The surface of the target that the binder came to cover is made mostly of β-strands, bordered by loops, and mixes aromatic and aliphatic side chains with polar ones. The target is a glyoxalase from Actinomycetes, possibly just one domain of it, and the binder is a nanobody of 113 residues. All structures and effects on binding described here were computed, not measured.

Target: MFKTVLTVVEDLAAAKAAWSAILGDPSTDSPYYVGWTDGDHEVGLTPVQDPADKGSVAYWHTSDIDAAMSGVVDAGGSRVKEPQDVGGGRLVAVVADPEGNRIGLIQDPA

Starting nanobody: DVQLQASGGGSVQAGGSLRLSCVASQNGIEKFVMGWYRQVPGSQRERVALIGLIPMYYAGSVEGRFTISRDNAKNSIYLQMNNLKPEDSAVYYCRADGKDGYWGQGTQVTVSS

In silico complex, binder last:
């Protein structure tokens, strides 16, 4: 169900310090990504490149990414990023609720 | 230590395509941000693309033409390079980001006009 939260930030060092106060030392610590893993779940930080991407997006696993996206649109939301294969058959997409809050979707192969 | 094996370089004419591959010798690459860098002689290595859970960075000069992807089950990342230009000619390196960073061997890409 829940998979990860990716937070796109302007100041990676400041965000790292804040999240480390809660989560402890990162499992990944690089200039372009800081991450913590807990079982199958991950919290990640990355520097902003496109200002439209700034903020936190929670990514949720779905067995049918097209159906999930259509359901959000039917409820008054919108499609933000269309499904893209990011390798190994994993599809990733982003939708938004009617207020513009983003929801990430991941579909792994069966 | 992560050992990385890059392949797929070669010579193509401008407008052509190449696909670079990088396979890690150890399990667990899913915990790293992985990336492709390139270097021409006399210059610093340039970041080309990075991928974590999703693609996270493309250099402005390659955006829309190059696509990074990863397959954690195969311990691999890829760089699909389309509409290649002579200025894309370089040695391409893959990297697993960590505190000290782990680099692969370079693979030469040569694009002729």
């Amino acid at each position: 169900m829940f998979k990860t939260v990716l937070t796109v930030v302007e100041d990676l060092a400041a965000a790292k310090a804040a999240w480390s106060a809660i989560l402890g030392d990162p499992s990944t610590d690089s200039p372009y990504y800081v991450g913590w893993t807990d079982g199958d779940h991950e919290v990640g930080l990355t520097p902003v490149q496109d200002p439209a991407d700034k903020g936190s997006v929670a990514y949720w696993h779905t067995s049918d990414i097209d159906a999930a996206m259509s359901g959000v649109v039917d409820a008054g939301g919108s499609r933000v990023k269309e499904p893209q294969d990011v390798g190994g058959g994993r599809l990733v997409a982003v939708v938004a609720d009617p207020e513009g809050n983003r929801i990430g979707l991941i579909q792994d192969p069966a | 230590d992560v050992q990385l094996q890059a392949s797929g370089g070669g010579s193509v004419q401008a407008g052509g395509s190449l696909r670079l591959s990088c396979v890690a010798s150890q399990n667990g690459i899913e915990k790293f941000v992985m990336g492709w860098y390139r270097q021409v002689p006399g210059s610093q290595r340039e970041r080309v693309a990075l991928i974590g859970l999703i693609p996270m960075y493309y250099a402005g000069s390659v955006e829309g033409r190059f696509t990074i992807s990863r397959d954690n089950a195969k311990n691999s990342i890829y760089l699909q390079m389309n509409n290649l230009k002579p200025e894309d000619s370089a040695v391409y390196y893959c990297r697993a980001d960590g505190k000290d960073g782990y680099w692969g061997q370079g693979t030469q890409v040569t694009v002729s006009s």

Residues are numbered sequentially along each chain, not by an antibody scheme. Every edit was made in the binder, on the best design so far, called the incumbent. The starting design was the first incumbent, and the model could not place it reliably on the target.

## Variant 1

Y to R at position 57 and Y to N at position 58, in CDR2, with K to H at position 99 in CDR3, were predicted to disfavor binding. Two aromatic rings gave way to polar groups, but neither design docked convincingly, so contacts could not explain the decline. The starting design stayed.

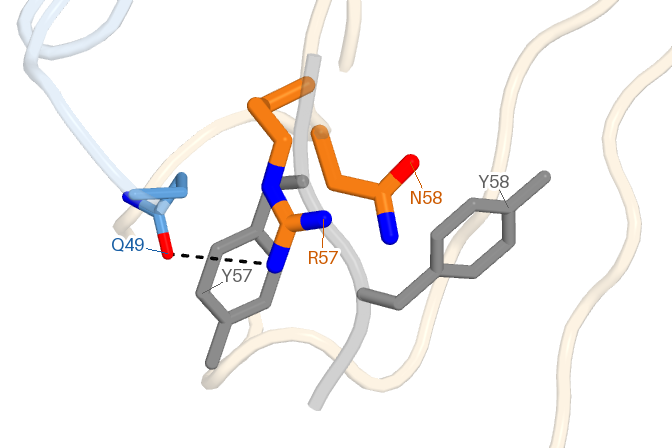
Y to R at 57 and Y to N at 58 with target Q49; in close-ups, old side chains are gray, new ones orange and target residues blue. Each close-up shows one of several predicted models, with close polar atoms joined by dashes; the text goes by what most predictions agree on, which may be fewer bonds.

## Variant 2

K to R at position 31 in CDR1 and M to I at position 56 in CDR2 left a weaker predicted binder. The edits conserved charge and hydrophobicity, respectively, and the placement remained uncertain. They were dropped.

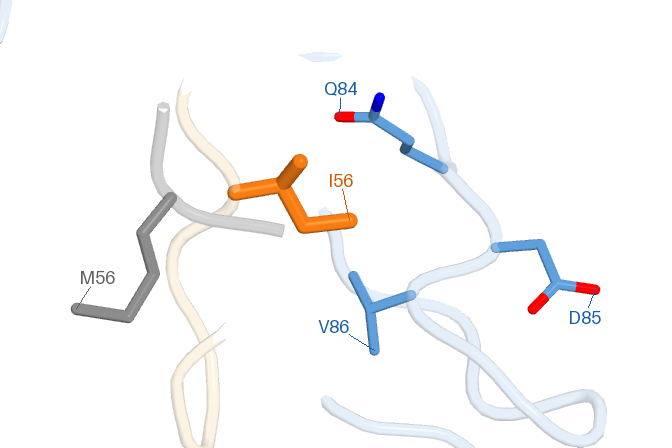
M to I at 56 with target Q84, D85 and V86, the old binder superposed on the new pose.

## Variant 3

For F to W at position 32 in CDR1 and D to Q at position 97 in CDR3, the prediction was reduced binding. Enlarging the ring and removing a negative charge produced no dependable interface, and neither edit was kept.

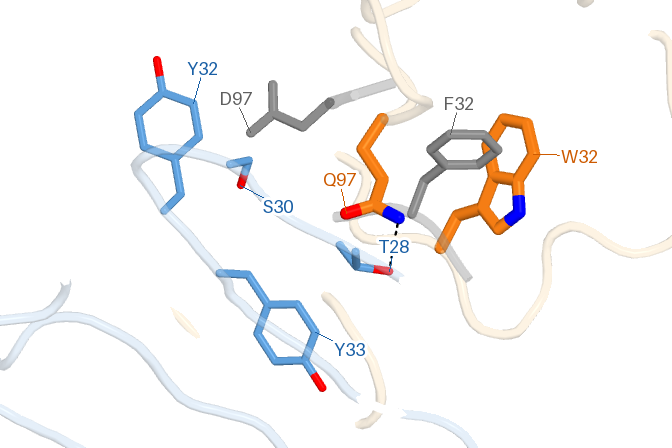
D to Q at 97 and F to W at 32 with target T28, S30, Y32 and Y33.

## Variant 4

F to N at position 32, Y to W at position 57 and D to E at position 97 probably loosened binding in the model. With the pose still unsettled, the lost ring, the larger ring and the longer acid could not be judged separately. All were discarded.

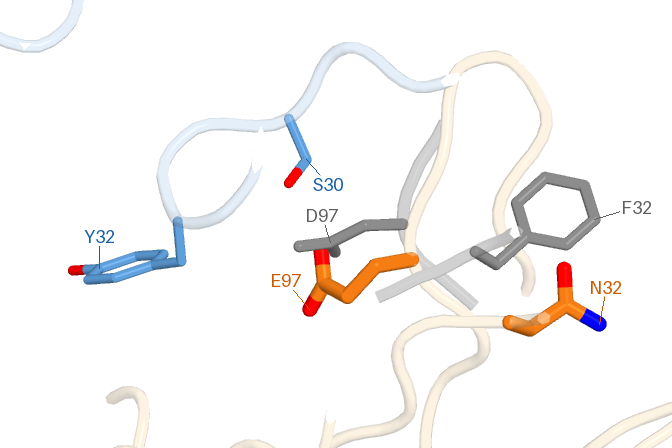
D to E at 97 and F to N at 32 with target S30 and Y32.

## Variant 5

K to R at position 31, with I to L at position 54 and M to V at position 56 in CDR2, was computed to disfavor binding. Reshaping the loop's hydrophobic side chains yielded no trustworthy contacts, and the incumbent stood.

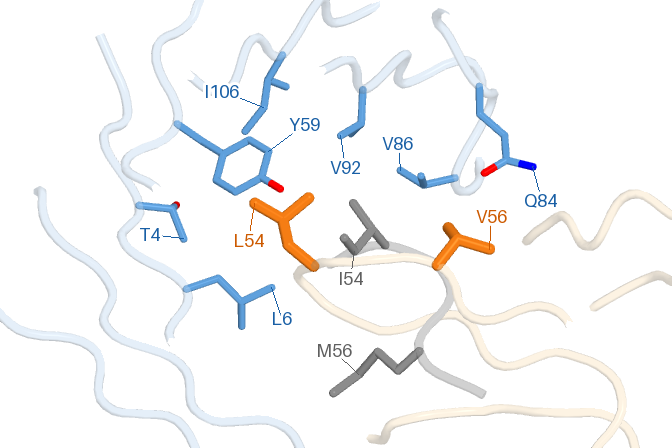
I to L at 54 and M to V at 56 with target T4, L6, Y59, Q84, V86, V92 and I106.

## Variant 6

L to H at position 50 in CDR2 left about an equally good predicted binder. A polar ring replaced an aliphatic group, but a tie between poorly placed designs said little about the site. L50 stayed.

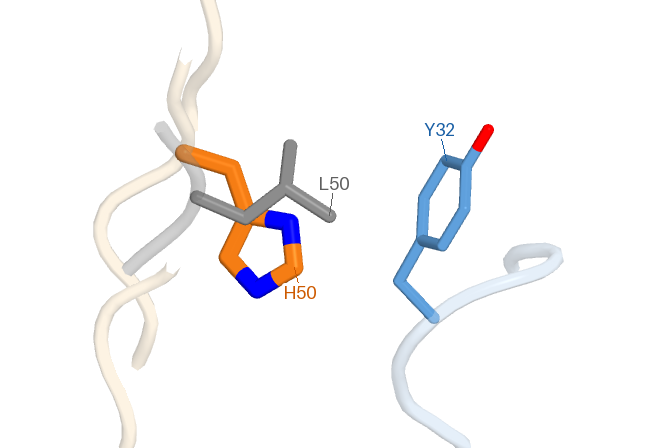
L to H at 50 with target Y32.

## Variant 7

V to Y at position 33 in CDR1, with I to Y at position 51 and L to D at position 53 in CDR2, reduced predicted binding. The added rings and acid brought no reliable docking from which to read a cause, and were set aside.

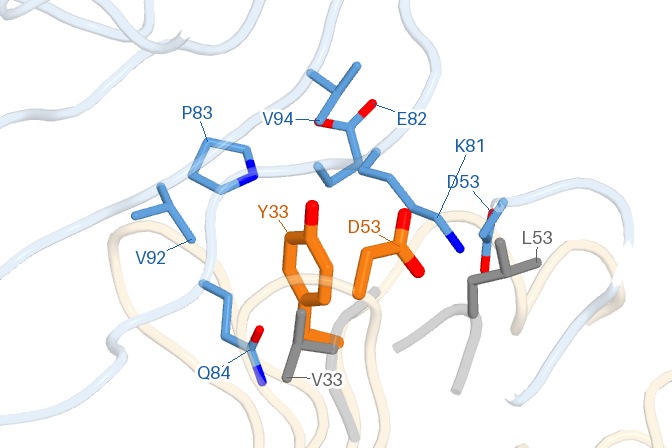
L to D at 53 and V to Y at 33 with target D53, K81, Q84 and V92, the old binder superposed on the new pose.

## Variant 8

M to I at position 56, now alone, probably made the modelled binding less tight. The β-branched side chain was therefore enough to hurt in this background, though the uncertain pose did not show why. It was not kept.

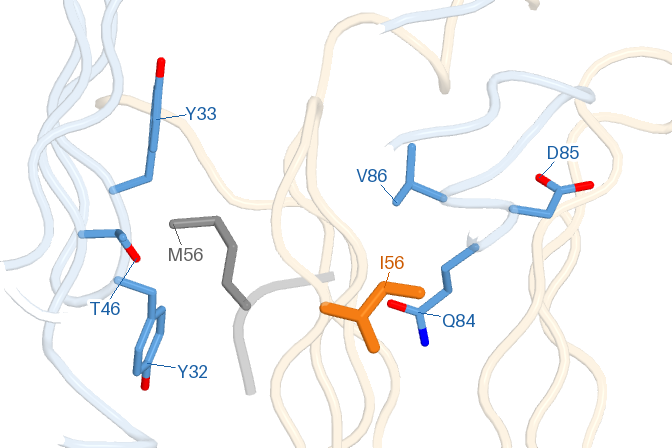
M to I at 56 with target Y32, Y33, T46 and V86.

## Variant 9

Y to Q at position 57 was predicted to favor binding. Where the tyrosine design had lacked a credible pose, the glutamine hydrogen-bonded to the backbone of target P47. A slim, flexible amide may have reached that backbone more easily than a ring could. This single edit gave the new incumbent.

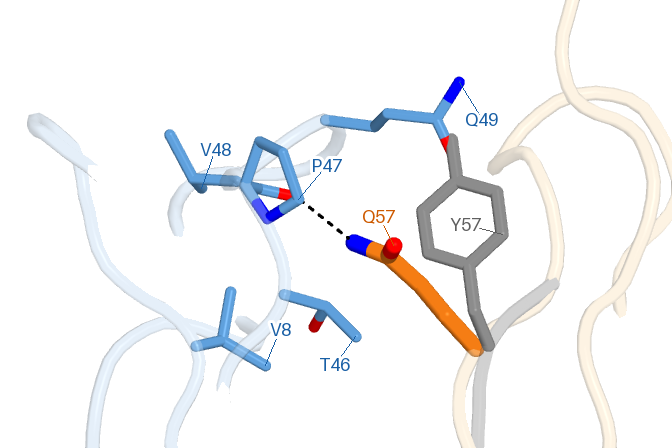
Y to Q at 57 with target V8, T46, P47 and Q49, the old binder superposed on the new pose.

## Variant 10

Q to N at position 57, Y to R at position 58 and G to R at position 98 in CDR3 left a stronger predicted binder. The shorter amide gave up the bond to target P47 and only grazed target D53 and K81. R58 lay against target Q49, which the tyrosine had merely brushed, while R98 kept the glycine's main-chain hydrogen bond with target D29.

Elsewhere, binder framework R47 gained a hydrogen bond to target T46, and binder L50 and L53 settled against target Y33 and D40, respectively. This broader contact may have outweighed the lost bond. All three edits were carried forward, with no way to divide the credit.

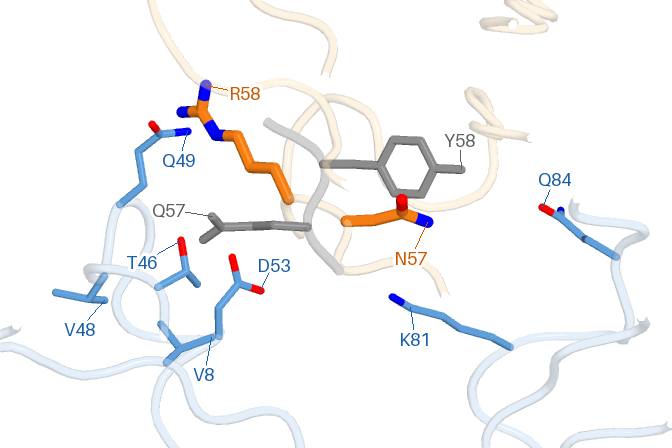
Q to N at 57 and Y to R at 58 with target T46, Q49, D53, K81 and Q84.

## Variant 11

For E to D at position 30 in CDR1, with G to A at position 52 and L to F at position 53 in CDR2, the prediction was enhanced binding. The pose shifted. Binder L53 had lain against polar target residues D40, H41 and E42; F53 instead met T4, L6, Y59 and I106, keeping a backbone hydrogen bond to target R90 and losing one to E42. That largely hydrophobic patch was plausibly a better home for a nonpolar side chain.

A52 rested on target Y33, whereas the glycine had just skimmed target E42, and position 30 made no lasting contact in either form. Binder R47 lost its hydrogen bonds to target T46, P47 and Q49 and joined binder L50 and N57 against target Y32. The three edits together made the new incumbent.

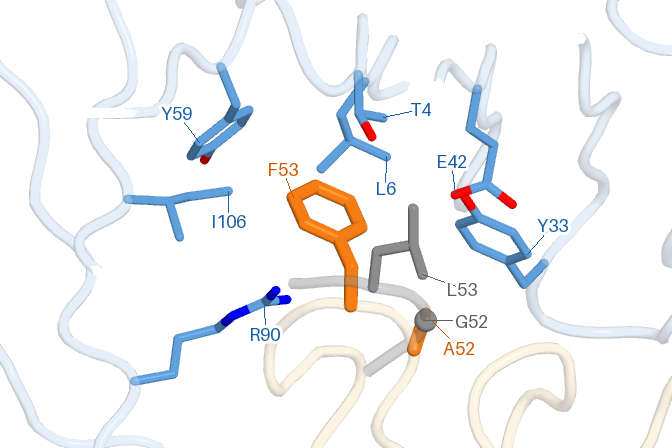
L to F at 53 and G to A at 52 with target T4, L6, Y33, E42, Y59, R90 and I106.

## Variant 12

V to L at position 33 and I to F at position 54 probably made the modelled binding far less tight. Binder V33 had fitted against target T28 and Y33, but the leucine only brushed T28 and S30. Position 54 left target Y59 and V92 for Y33.

In the shifted pose, binder P55 took over target T4, Y59 and V92, while binder F53 lost T4 and L6 and binder A52 lost Y33. The larger side chains seem to have pushed CDR2 out of register. Both were rejected.

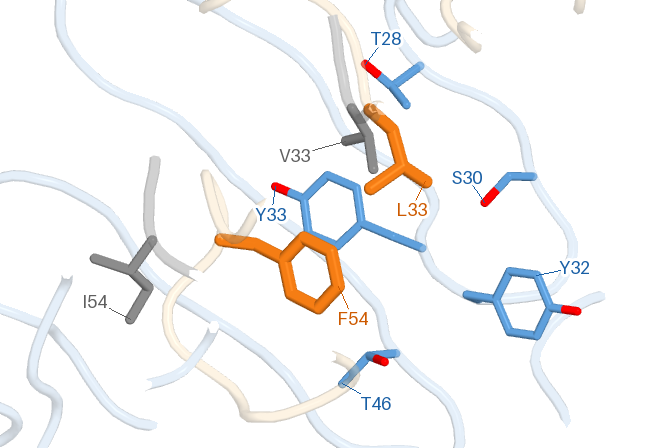
I to F at 54 and V to L at 33 with target T28, S30, Y32 and Y33, the old binder superposed on the new pose.

## Variant 13

A to V at position 52, F to M at position 53 and N to V at position 57 were predicted to disfavor binding strongly. V52 still met target Y33, but M53 left the hydrophobic patch for target T28, Y33 and E42. V57 moved from target Y32 and Q49 to V86, losing the backbone hydrogen bond to Q49.

As the pose moved, binder I54 also exchanged target Y59 and V92 for T4 and E42. Hydrophobicity alone apparently could not hold the loop in place, and the incumbent remained.

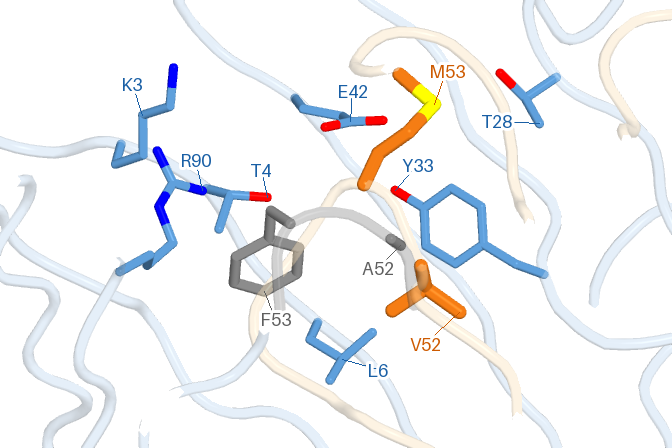
F to M at 53 and A to V at 52 with target T4, L6, T28, Y33, E42 and R90.

## Variant 14

L to F at position 50, F to R at position 53 and K to F at position 99 left a much weaker predicted binder. In the incumbent, L50 had touched target Y32, F53 had occupied the hydrophobic patch and K99 had hydrogen-bonded to the backbone of target P26. The variant had no reliable pose and was discarded. A charge would be expected to suit that patch poorly, and phenylalanine cannot replace lysine as a side-chain donor.

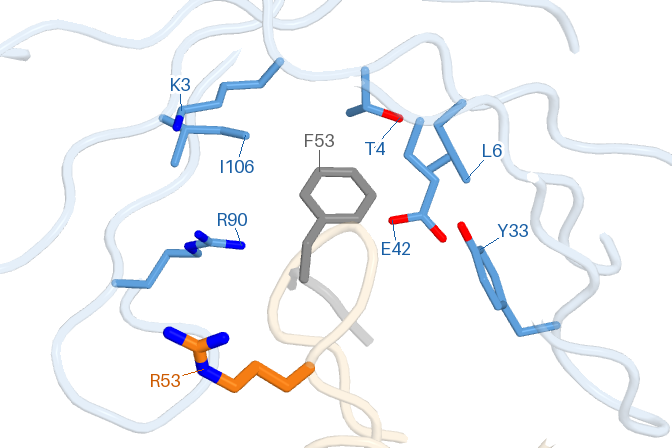
F to R at 53 with target T4, L6, Y33, E42, R90 and I106.

## Variant 15

For A to F at position 52, R to K at position 58 and R to Y at position 98, the prediction was sharply reduced binding. The model could no longer dock the binder with confidence. Both arginines had made backbone hydrogen bonds, to target Q49 and D29, which other residues could in principle retain. Crowding at target Y33, where a ring replaced the small A52, was thus one possible cause. Nothing was kept.

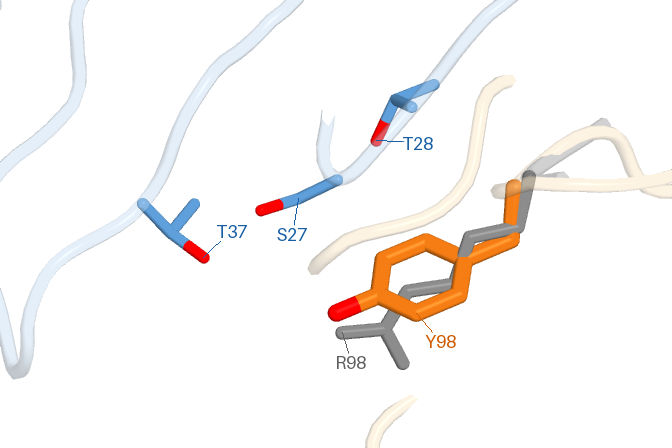
R to Y at 98 with target S27, T28 and T37.

## Variant 16

I to V at position 54, R to E at position 58 and K to S at position 99 probably loosened modelled binding a great deal. No dependable pose survived. The edits shortened the side chain lying on target Y59 and V92, reversed the charge beside target Q49 and trimmed the donor that had reached target P26. Any of these might have mattered, and all were dropped.

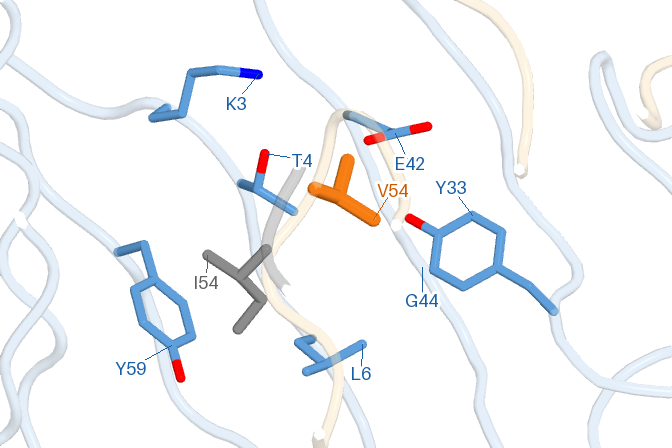
I to V at 54 with target T4, L6, Y33, E42 and Y59, the variant superposed on the earlier design's pose.

## Variant 17

V to L at position 33, F to H at position 53 and N to M at position 57 were computed to disfavor binding strongly. H53 kept the backbone bond to target R90 but left the hydrophobic patch for target Y33 and E42, hydrogen-bonding to the latter. L33 moved from target T28 and Y33 to Y32, and M57 lay on target Y32 and Y33 without the asparagine's hold on Q49.

The pose shifted much as in variant 12, with binder P55 on target T4 and Y59 and binder I54 displaced to Y33. The new hydrogen bond apparently did not repay the lost packing, and the incumbent stood.

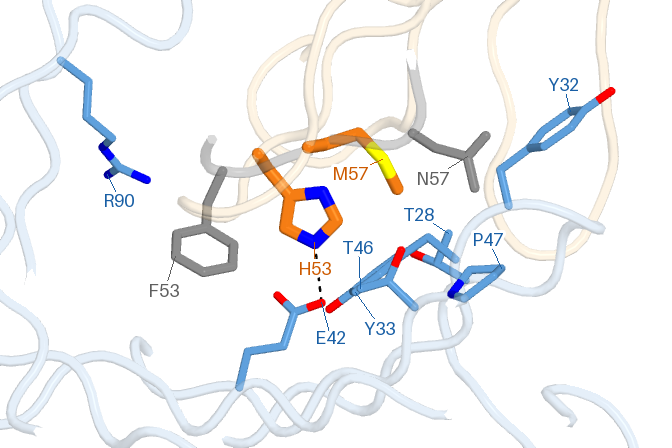
F to H at 53 and N to M at 57 with target T28, Y32, Y33, E42, T46 and R90.

## Variant 18

K to R at position 31 and M to I at position 56 left a stronger predicted binder. R31 grazed target T28, as the lysine had, and also T37 and G39. I56 kept only target Y33 of the methionine's partners L6, Y33 and T46. Binder V33 lost target T28, and binder N57 lost its backbone bond to target Q49.

These thinner contacts did not explain the gain. The same pair had hurt in variant 2, so its effect depended on the rest of the binder. This time both edits were carried forward.

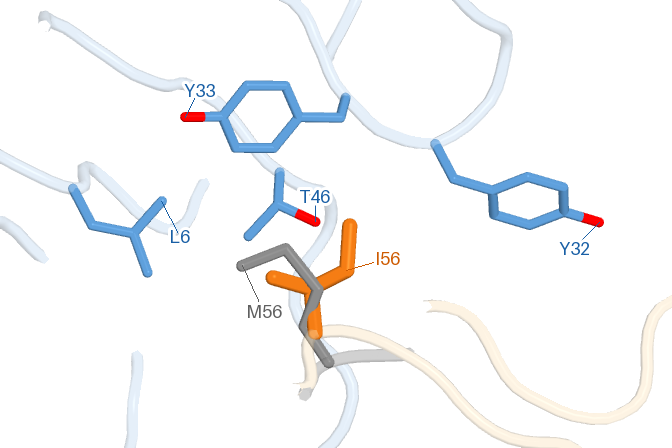
M to I at 56 with target L6, Y32, Y33 and T46.

## Variant 19

For P to L at position 55 in CDR2 and D to T at position 100 in CDR3, the prediction was essentially unchanged binding. The proline had lain on target V86, whereas the leucine met target L6, Y33 and T46. Position 100 had no stable partner either way.

Binder F53 gave up target T4, L6 and Y59 and gained T28, while binder V33 and Y37 picked up target S30 and Y32, respectively. The new packing may have offset the loss, and the incumbent was retained.

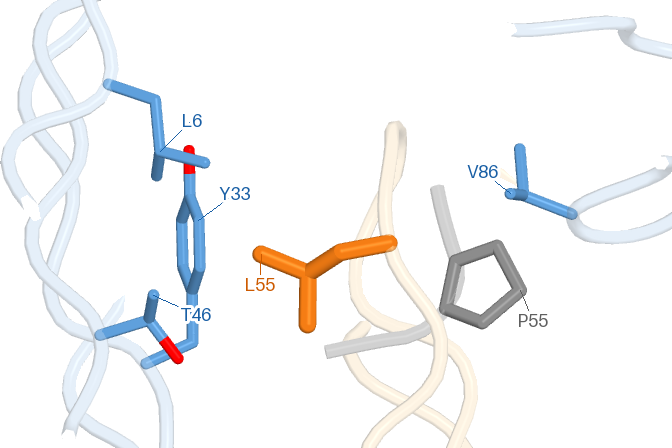
P to L at 55 with target L6, Y33, T46 and V86.

## What the target wants

The best design was variant 18, which combined the edits of variants 9, 10, 11 and 18. It was predicted to bind far better than the start, with a confidently modelled interface.

Final nanobody: DVQLQASGGGSVQAGGSLRLSCVASQNGIDRFVMGWYRQVPGSQRERVALIAFIPINRAGSVEGRFTISRDNAKNSIYLQMNNLKPEDSAVYYCRADRKDGYWGQGTQVTVSS

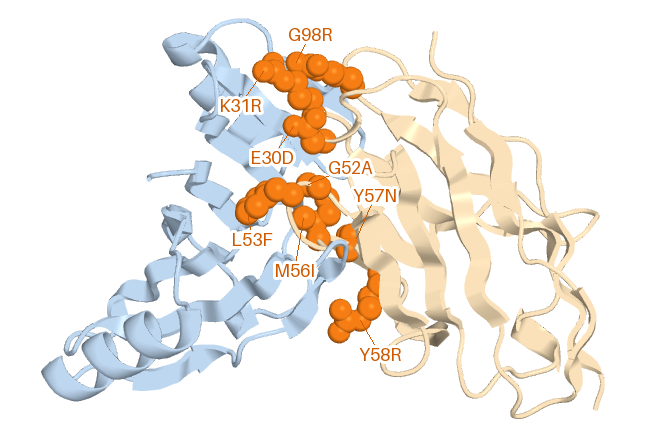
The whole final complex, with the target pale blue, the binder pale orange and side chains differing from the start as orange spheres.

The predictions favor a hydrophobic CDR2 on the target's strands: binder F53 against target T4, L6, Y59 and I106, with a backbone bond to R90, followed by I54 on target Y59 and V92 and P55 on target V86. Position 55 also tolerated leucine, with rearranged packing. Target Y33 is best served by compact nonpolar side chains, binder V33, A52 and I56, while target Y32 takes binder R47, L50 and N57.

Around this core, the predictions favor a small amide at binder position 57 and R58 beside target Q49. In CDR3, D97 rests on target S30, R98 pairs main chains with target D29, and K99 reaches the backbone of target P26, with the last two also touching S27. Binder framework R70 bonds to the backbone of target V86 and G88, and binder D71 lies against G88.

The predictions argue against extra bulk at binder positions 33 and 52, against M, H or R at 53, against resizing I54, against V or M at 57, and against removing the lysine at 99. These changes all came in combinations, so each warning is an inference. The safest course is to preserve the fit of CDR2 and to judge even conservative edits in the design that will carry them.